Side chains at the interface of a nanobody and Hsp20

The target is the heat shock protein Hsp20 from Hippea: MSQAIREIVRLLLIEKGPLWEPPCDIFEHKGVFTIELEITDLDTNKLSININDGKKITITGVKHKTIFKSSNYLRAERFFGSFKKQLDLPCSVRLKNIDYSDGILKITLIKE

The starting binder is a nanobody of 112 residues: EVQLVESGGGLVQAGGSLRLSCVASGISIEYASLAWYRQPPGNERDWVATIGIFNKKYADSVKGRFTVSRDNAKNTLYLQMNSLEPEDTATYYCWDRFDDIWGQGTLVTVSS

Structure prediction before any mutation:
Amino acid sequence: MSQAIREIVRLLLIEKGPLWEPPCDIFEHKGVFTIELEITDLDTNKLSININDGKKITITGVKHKTIFKSSNYLRAERFFGSFKKQLDLPCSVRLKNIDYSDGILKITLIKE
Amino acid sequence: EVQLVESGGGLVQAGGSLRLSCVASGISIEYASLAWYRQPPGNERDWVATIGIFNKKYADSVKGRFTVSRDNAKNTLYLQMNSLEPEDTATYYCWDRFDDIWGQGTLVTVSS
């Protein structure tokens, strides 16, 4: 592996890399909205959820990735580092519950 | 805009206690990841404590003596500091990681 490739991999693995967006599903049942974000290795101490104007949900956080510094990476596609997801809901909501399990961040919201 | 304003600093004798406040505006702190940092005179800022959605973390030097908490109704982050030592002398800052916003700081001086 060339030194230039190692440096590119190192830069992609720095703490302040580009913001990425986790894959997201949103569903509703009887006024309860559920947001599911696919995020492995979430740093649970660096997660923030904000609701603006009662219906604009901003989710920010950090995903860690184990880096094998002595290895030659032949492919490095997995997203890591700081992420941001901004979602609009059809009505005003209040946050009820937040759970993280099996690589899924689950946010439960109730219609106000 | 997001603003953080610290208060509660002052002069206290070793062994004493002090509670710092950080009032936030422009964000709700209820589901935010927030931190306390301190800058001793002539030194760099050091991490003190983080309060996240799921848990709290503390630097080893303050574990058991300091407690971080939040009051959602007042949109205020607290740092309760007990058993203060002269090495706790510093300007204390609160920090919103994802907006990268710092307060102006509040000075704590611990005399022996």

The site we will study includes a loop of the target, Thr44 to Leu47, and strand residues Ser48 to Asn50, Thr58, Thr60, Val62, Leu95, Ile98 to Tyr100 and Leu105. Numbering runs sequentially along each chain, with no antibody scheme. All structures and binding effects here are inferred by computation, not observed. Each mutant is built on the running best and compared with it. We begin from a design that cannot be placed reliably on the target.

Take F54I first: this mutant is predicted to bind worse. It trades an aromatic ring in the binder's CDR2 loop for a smaller, branched hydrocarbon. Neither version docks convincingly, so no lost contact can be blamed.

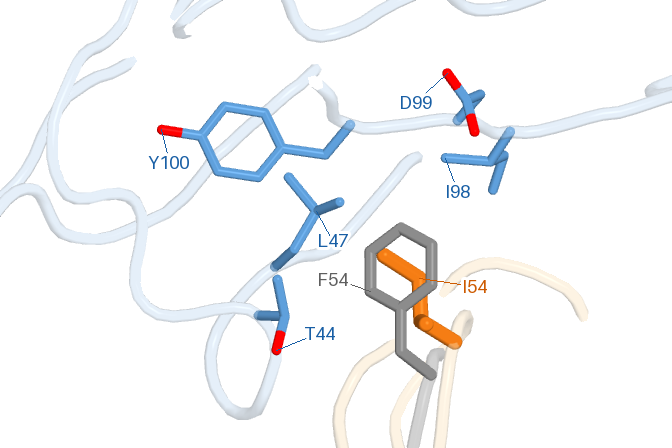
F54I near target Thr44, Leu47 and Ile98 to Tyr100, with the old side chain gray, the new one orange and target residues blue. These views use one predicted model apiece and draw its polar contacts as dashes; the discussion ignores those that don't recur across predictions.

In the calculations, Y31F+S33V+F98D weakens binding. Two hydroxyls disappear from CDR1, and a ring in CDR3 becomes a negative charge. With the binder's position still uncertain, these effects cannot be separated.

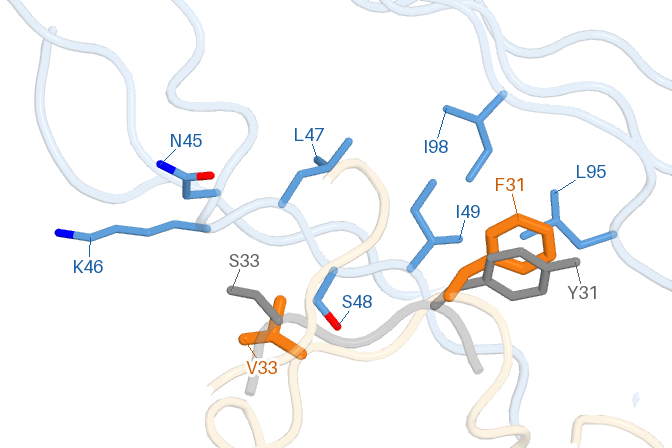
Y31F and S33V beside target Asn45 to Ile49, Leu95 and Ile98.

With T50I+F54I+F98L, predicted binding weakens. A polar threonine and two aromatic residues of the binder all become aliphatic. This combination yields no dependable binding mode to interpret.

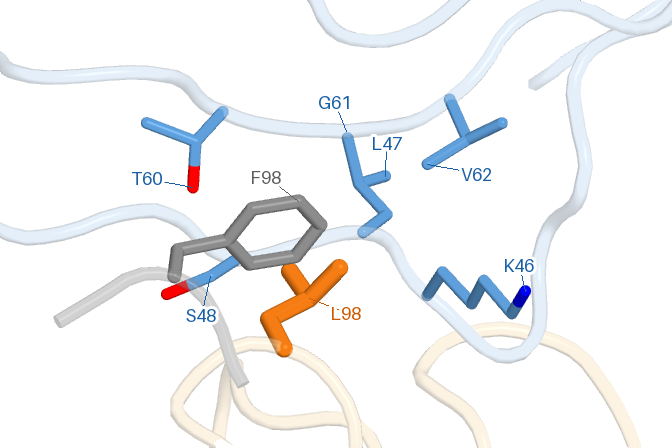
F98L with target Lys46 to Ser48 and Thr60 to Val62.

Bearing Y31M, the binder is expected to bind less strongly. Methionine is a flexible, nonpolar replacement for the CDR1 tyrosine, lacking both its flat face and its hydroxyl. We have no trustworthy contacts to say which matters.

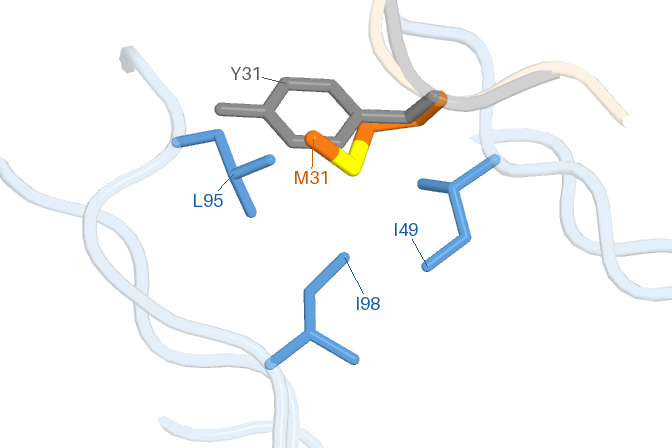
Y31M with target Ile49, Leu95 and Ile98.

When I53V+F98R is present, the modelled hold on the target loosens. The CDR2 side chain loses a carbon, and the CDR3 ring gives way to a long, positive side chain. The placement remains unresolved, as does the cause.

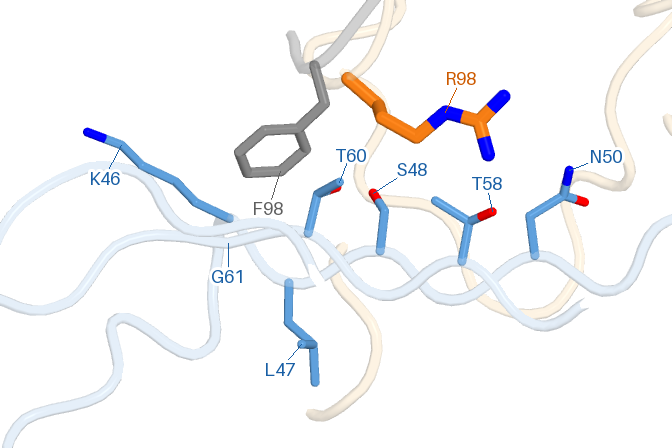
F98R among target Lys46 to Ser48, Asn50, Thr58 and Thr60.

As for N55K, it is predicted to bind worse. A short CDR2 amide, able to donate and accept hydrogen bonds, becomes a long, charged donor. Neither residue has a partner we can identify at this stage.

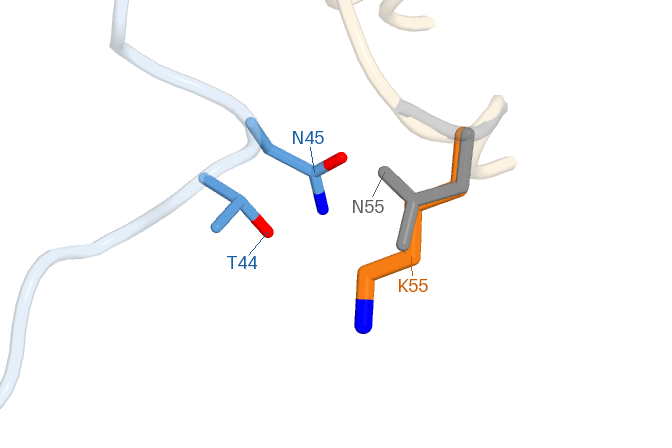
N55K beside target Thr44 and Asn45.

Computation suggests that S33T+F54W+N55M weakens binding. All three side chains grow, one in CDR1 and two in CDR2, but the added bulk produces no credible complex.

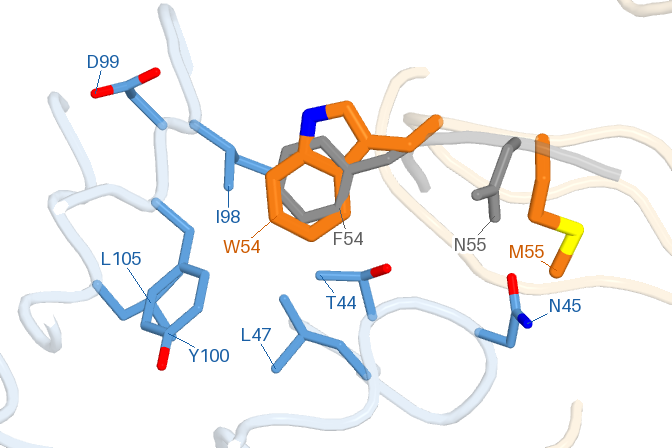
F54W and N55M with target Thr44, Asn45, Leu47, Ile98 to Tyr100 and Leu105.

With Y31E+S33Y, modelled binding weakens. CDR1 gains an acid where it had a ring, and a ring where it had a small serine. Again there are no reliable contacts to explain the result, and the starting design remains the running best.

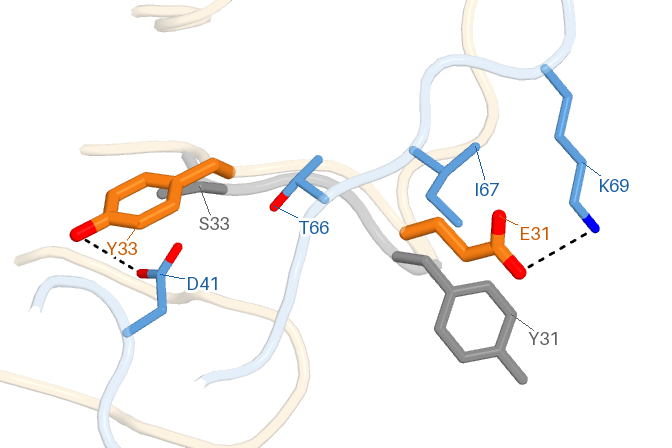
Y31E and S33Y, with the old binder laid onto the new pose, near target Asp41, Thr66, Ile67 and Lys69.

Bearing K56T, the binder is predicted to bind far more strongly. It now settles into a definite position, although the new CDR2 threonine only grazes target Asn45. So faint a contact does not explain so large a gain. Perhaps removing a positive charge helps near target Lys46, or perhaps the β-branched residue steadies the loop. K56T is carried forward in the running best, and we now have an interface to read.

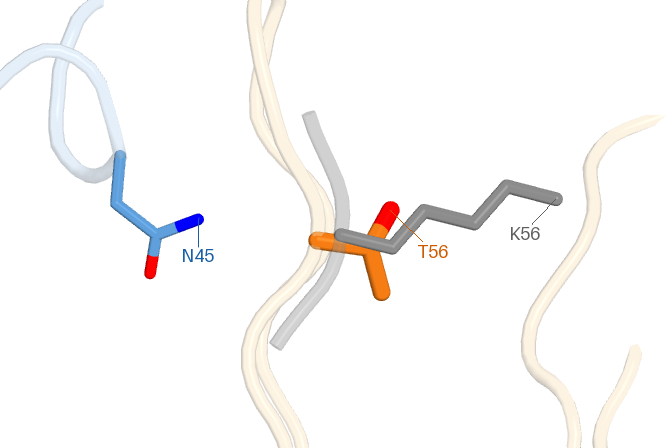
K56T beside target Asn45.

When T50H+I51Y+N55S is present, the predicted hold loosens sharply. All three original CDR2 residues meet target Asn45. Binder Thr50 rests against it and shares a hydrogen bond involving the backbone, Ile51 brushes it, and Asn55 hydrogen-bonds to both it and target Thr44. The mutant loses its defined position. Two new rings may crowd this polar turn while serine falls short of its partners, but no one mutation is isolated.

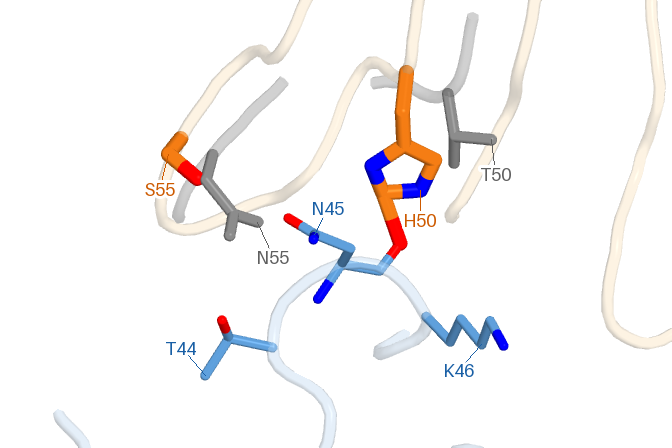
N55S and T50H beside target Thr44, Asn45 and Lys46.

Now consider S33T alone: it is predicted to bind far worse. In the running best, binder Ser33 hydrogen-bonds to the backbone of target Asn45, lies against Lys46 and uses its own backbone to bond to Ser48. With threonine, the docking becomes uncertain. The hydroxyl survives, so the likely difficulty is fitting an extra methyl group into the present arrangement of CDR1.

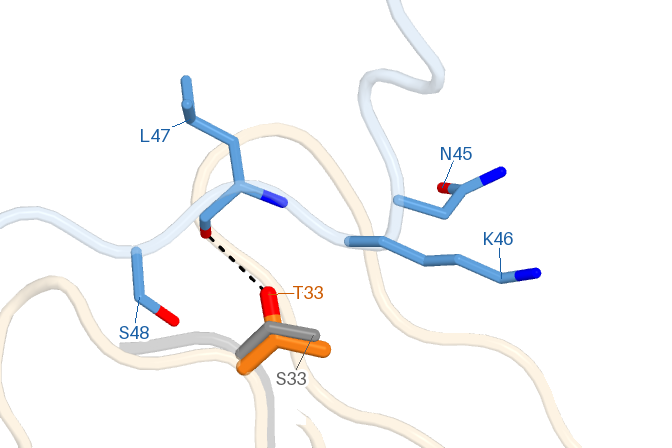
S33T with target Asn45 to Ser48.

In the calculations, S33T+F98Y weakens binding greatly. Besides disturbing the serine's contacts, it adds a hydroxyl to binder Phe98, which lies across target Lys46 to Ser48 and Thr60 to Val62. No reliable complex remains. Since S33T suffices for a large loss in this background, we learn little about the tyrosine.

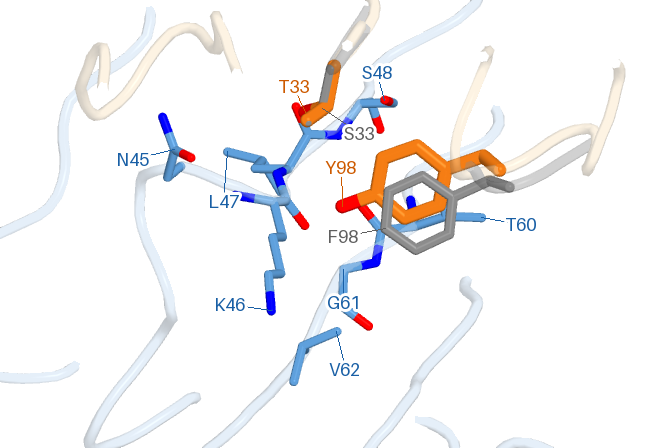
F98Y and S33T, laid onto the earlier design's pose, with target Asn45 to Ser48 and Thr60 to Val62.

With A32V+N55T+F98V, predicted binding falls steeply. Binder Ala32 has only glancing contact with target Leu47 and Ser48, whereas Asn55 supplies hydrogen bonds and Phe98 covers a broad patch. With three β-branched replacements, the binder no longer docks convincingly. Losing the amide's reach or the ring's area is a plausible cause, though Val32 cannot be excluded.

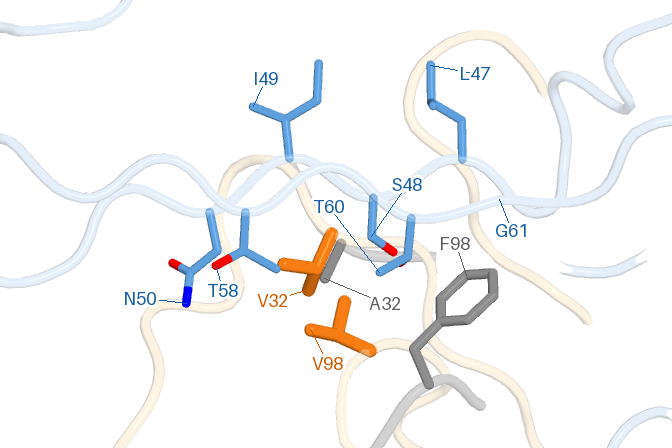
F98V and A32V with target Leu47 to Asn50, Thr58, Thr60 and Gly61.

Bearing A32L+S33T, the binder is expected to bind much more strongly. Binder Leu32 lightly skims target Leu47 to Asn50, reaching further than alanine does. Thr33 keeps the contact with target Lys46 and the backbone bond to Ser48, but now hydrogen-bonds to the backbone of Leu47 instead of Asn45. Elsewhere, binder Ile27 reaches target Asn50, and binder Phe98 picks up target Asn50 and Thr58. Binder Thr50 lets go of Asn45, and Asn55 loses its backbone bond there.

Compare this with S33T alone. The only difference is Leu32, which apparently lets the binder reseat itself so that threonine fits. A mutation's value can depend on its neighbour. A32L is never tested alone, and the pair joins the running best.

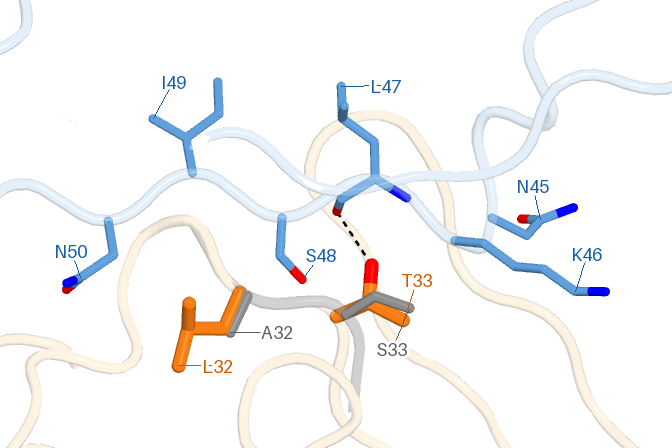
S33T and A32L along target Asn45 to Asn50.

When K57N+F98Y+D99S is present, the modelled hold tightens. In CDR2, Lys57 merely leans on target Asn45, whereas Asn57 hydrogen-bonds to it, and binder Asn55 gains a bond to the same residue. In CDR3, Tyr98 keeps the phenylalanine's contacts with target Ser48, Asn50, Thr58 and Thr60 and adds a hydrogen bond to Asn50. Binder position 99 has no lasting target contact as either aspartate or serine. Better pairing with the target's two asparagines is a reasonable explanation, but we cannot divide the credit. All three mutations are carried forward.

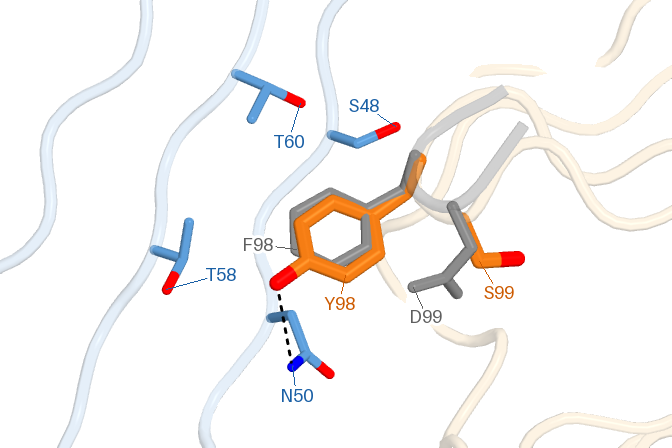
F98Y and D99S with target Ser48, Asn50, Thr58 and Thr60.

Turning to L32M+F54S, this mutant is predicted to bind far worse. Binder Phe54 sits against target Thr44, Leu47, Ile98, Asp99 and Tyr100, a partly hydrophobic patch that a small, polar serine could hardly cover. Methionine also replaces the leucine that seems to accommodate Thr33. Either change could account for the loss of a well-defined complex.

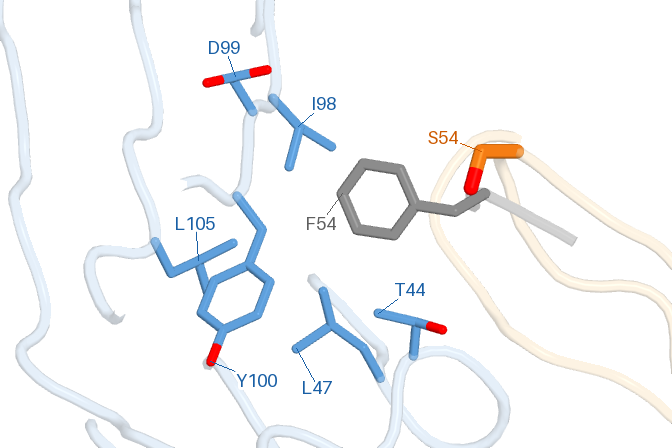
F54S, laid onto the earlier design's pose, with target Thr44, Leu47, Ile98 to Tyr100 and Leu105.

Computation suggests that Y98W weakens binding greatly. The binder stays docked, and tryptophan covers the same target residues, Ser48, Asn50, Thr58 and Thr60, but the hydrogen bond to Asn50 is gone. Phenylalanine also lacks that bond and served well earlier, so the bond is probably only part of the story. The larger indole may fit this polar surface poorly.

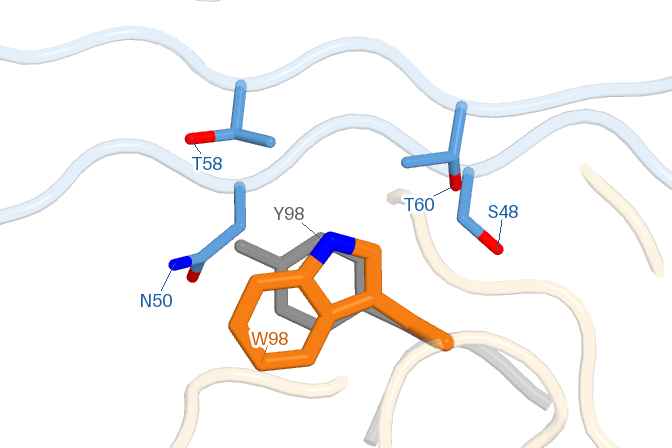
Y98W with target Ser48, Asn50, Thr58 and Thr60.

The best design overall carries A32L+S33T+K56T+K57N+F98Y+D99S. It has a confidently modelled interface and is predicted to bind far better than the starting nanobody.

Its sequence is: EVQLVESGGGLVQAGGSLRLSCVASGISIEYLTLAWYRQPPGNERDWVATIGIFNTNYADSVKGRFTVSRDNAKNTLYLQMNSLEPEDTATYYCWDRYSDIWGQGTLVTVSS

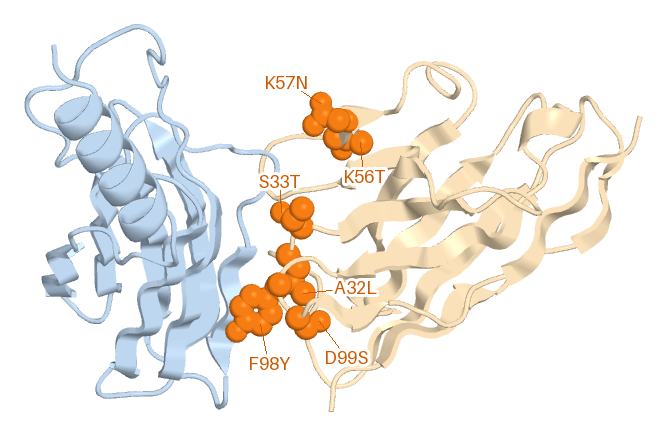
The whole final complex, with the target pale blue, the binder pale orange and side chains that differ from the start as orange spheres.

What does this target want from a binder? The predictions favor nonpolar bulk over the patch formed by target Leu47, Ile49, Leu95, Ile98 and Tyr100, supplied by binder Tyr31, Ile53 and Phe54. Tyr31 also makes a backbone-to-backbone hydrogen bond with target Ile49. Beside it, they favor a small hydroxyl residue at binder position 33 that bonds to the target's backbone, with threonine succeeding only alongside Leu32.

The polar parts of the site appear to want matching polar groups. Binder Asn55 bonds to target Thr44 and Asn45, and Asn57 to Asn45, while position 56 does far better as threonine than as lysine. At binder position 98, the predictions favor a single aromatic ring across target Ser48, Asn50, Thr58 and Thr60, with tyrosine adding a bond to Asn50 and binder Ile27 touching that same residue. Binder Arg97 lies against target Lys46 despite their like charges, a possible weakness that remains untested.

The predictions argue against tryptophan at binder position 98, lysine at 55 or 56, and Thr33 next to Ala32. They also discourage giving up the rings at 31 and 54, though that evidence comes from poorly placed designs or combined mutations.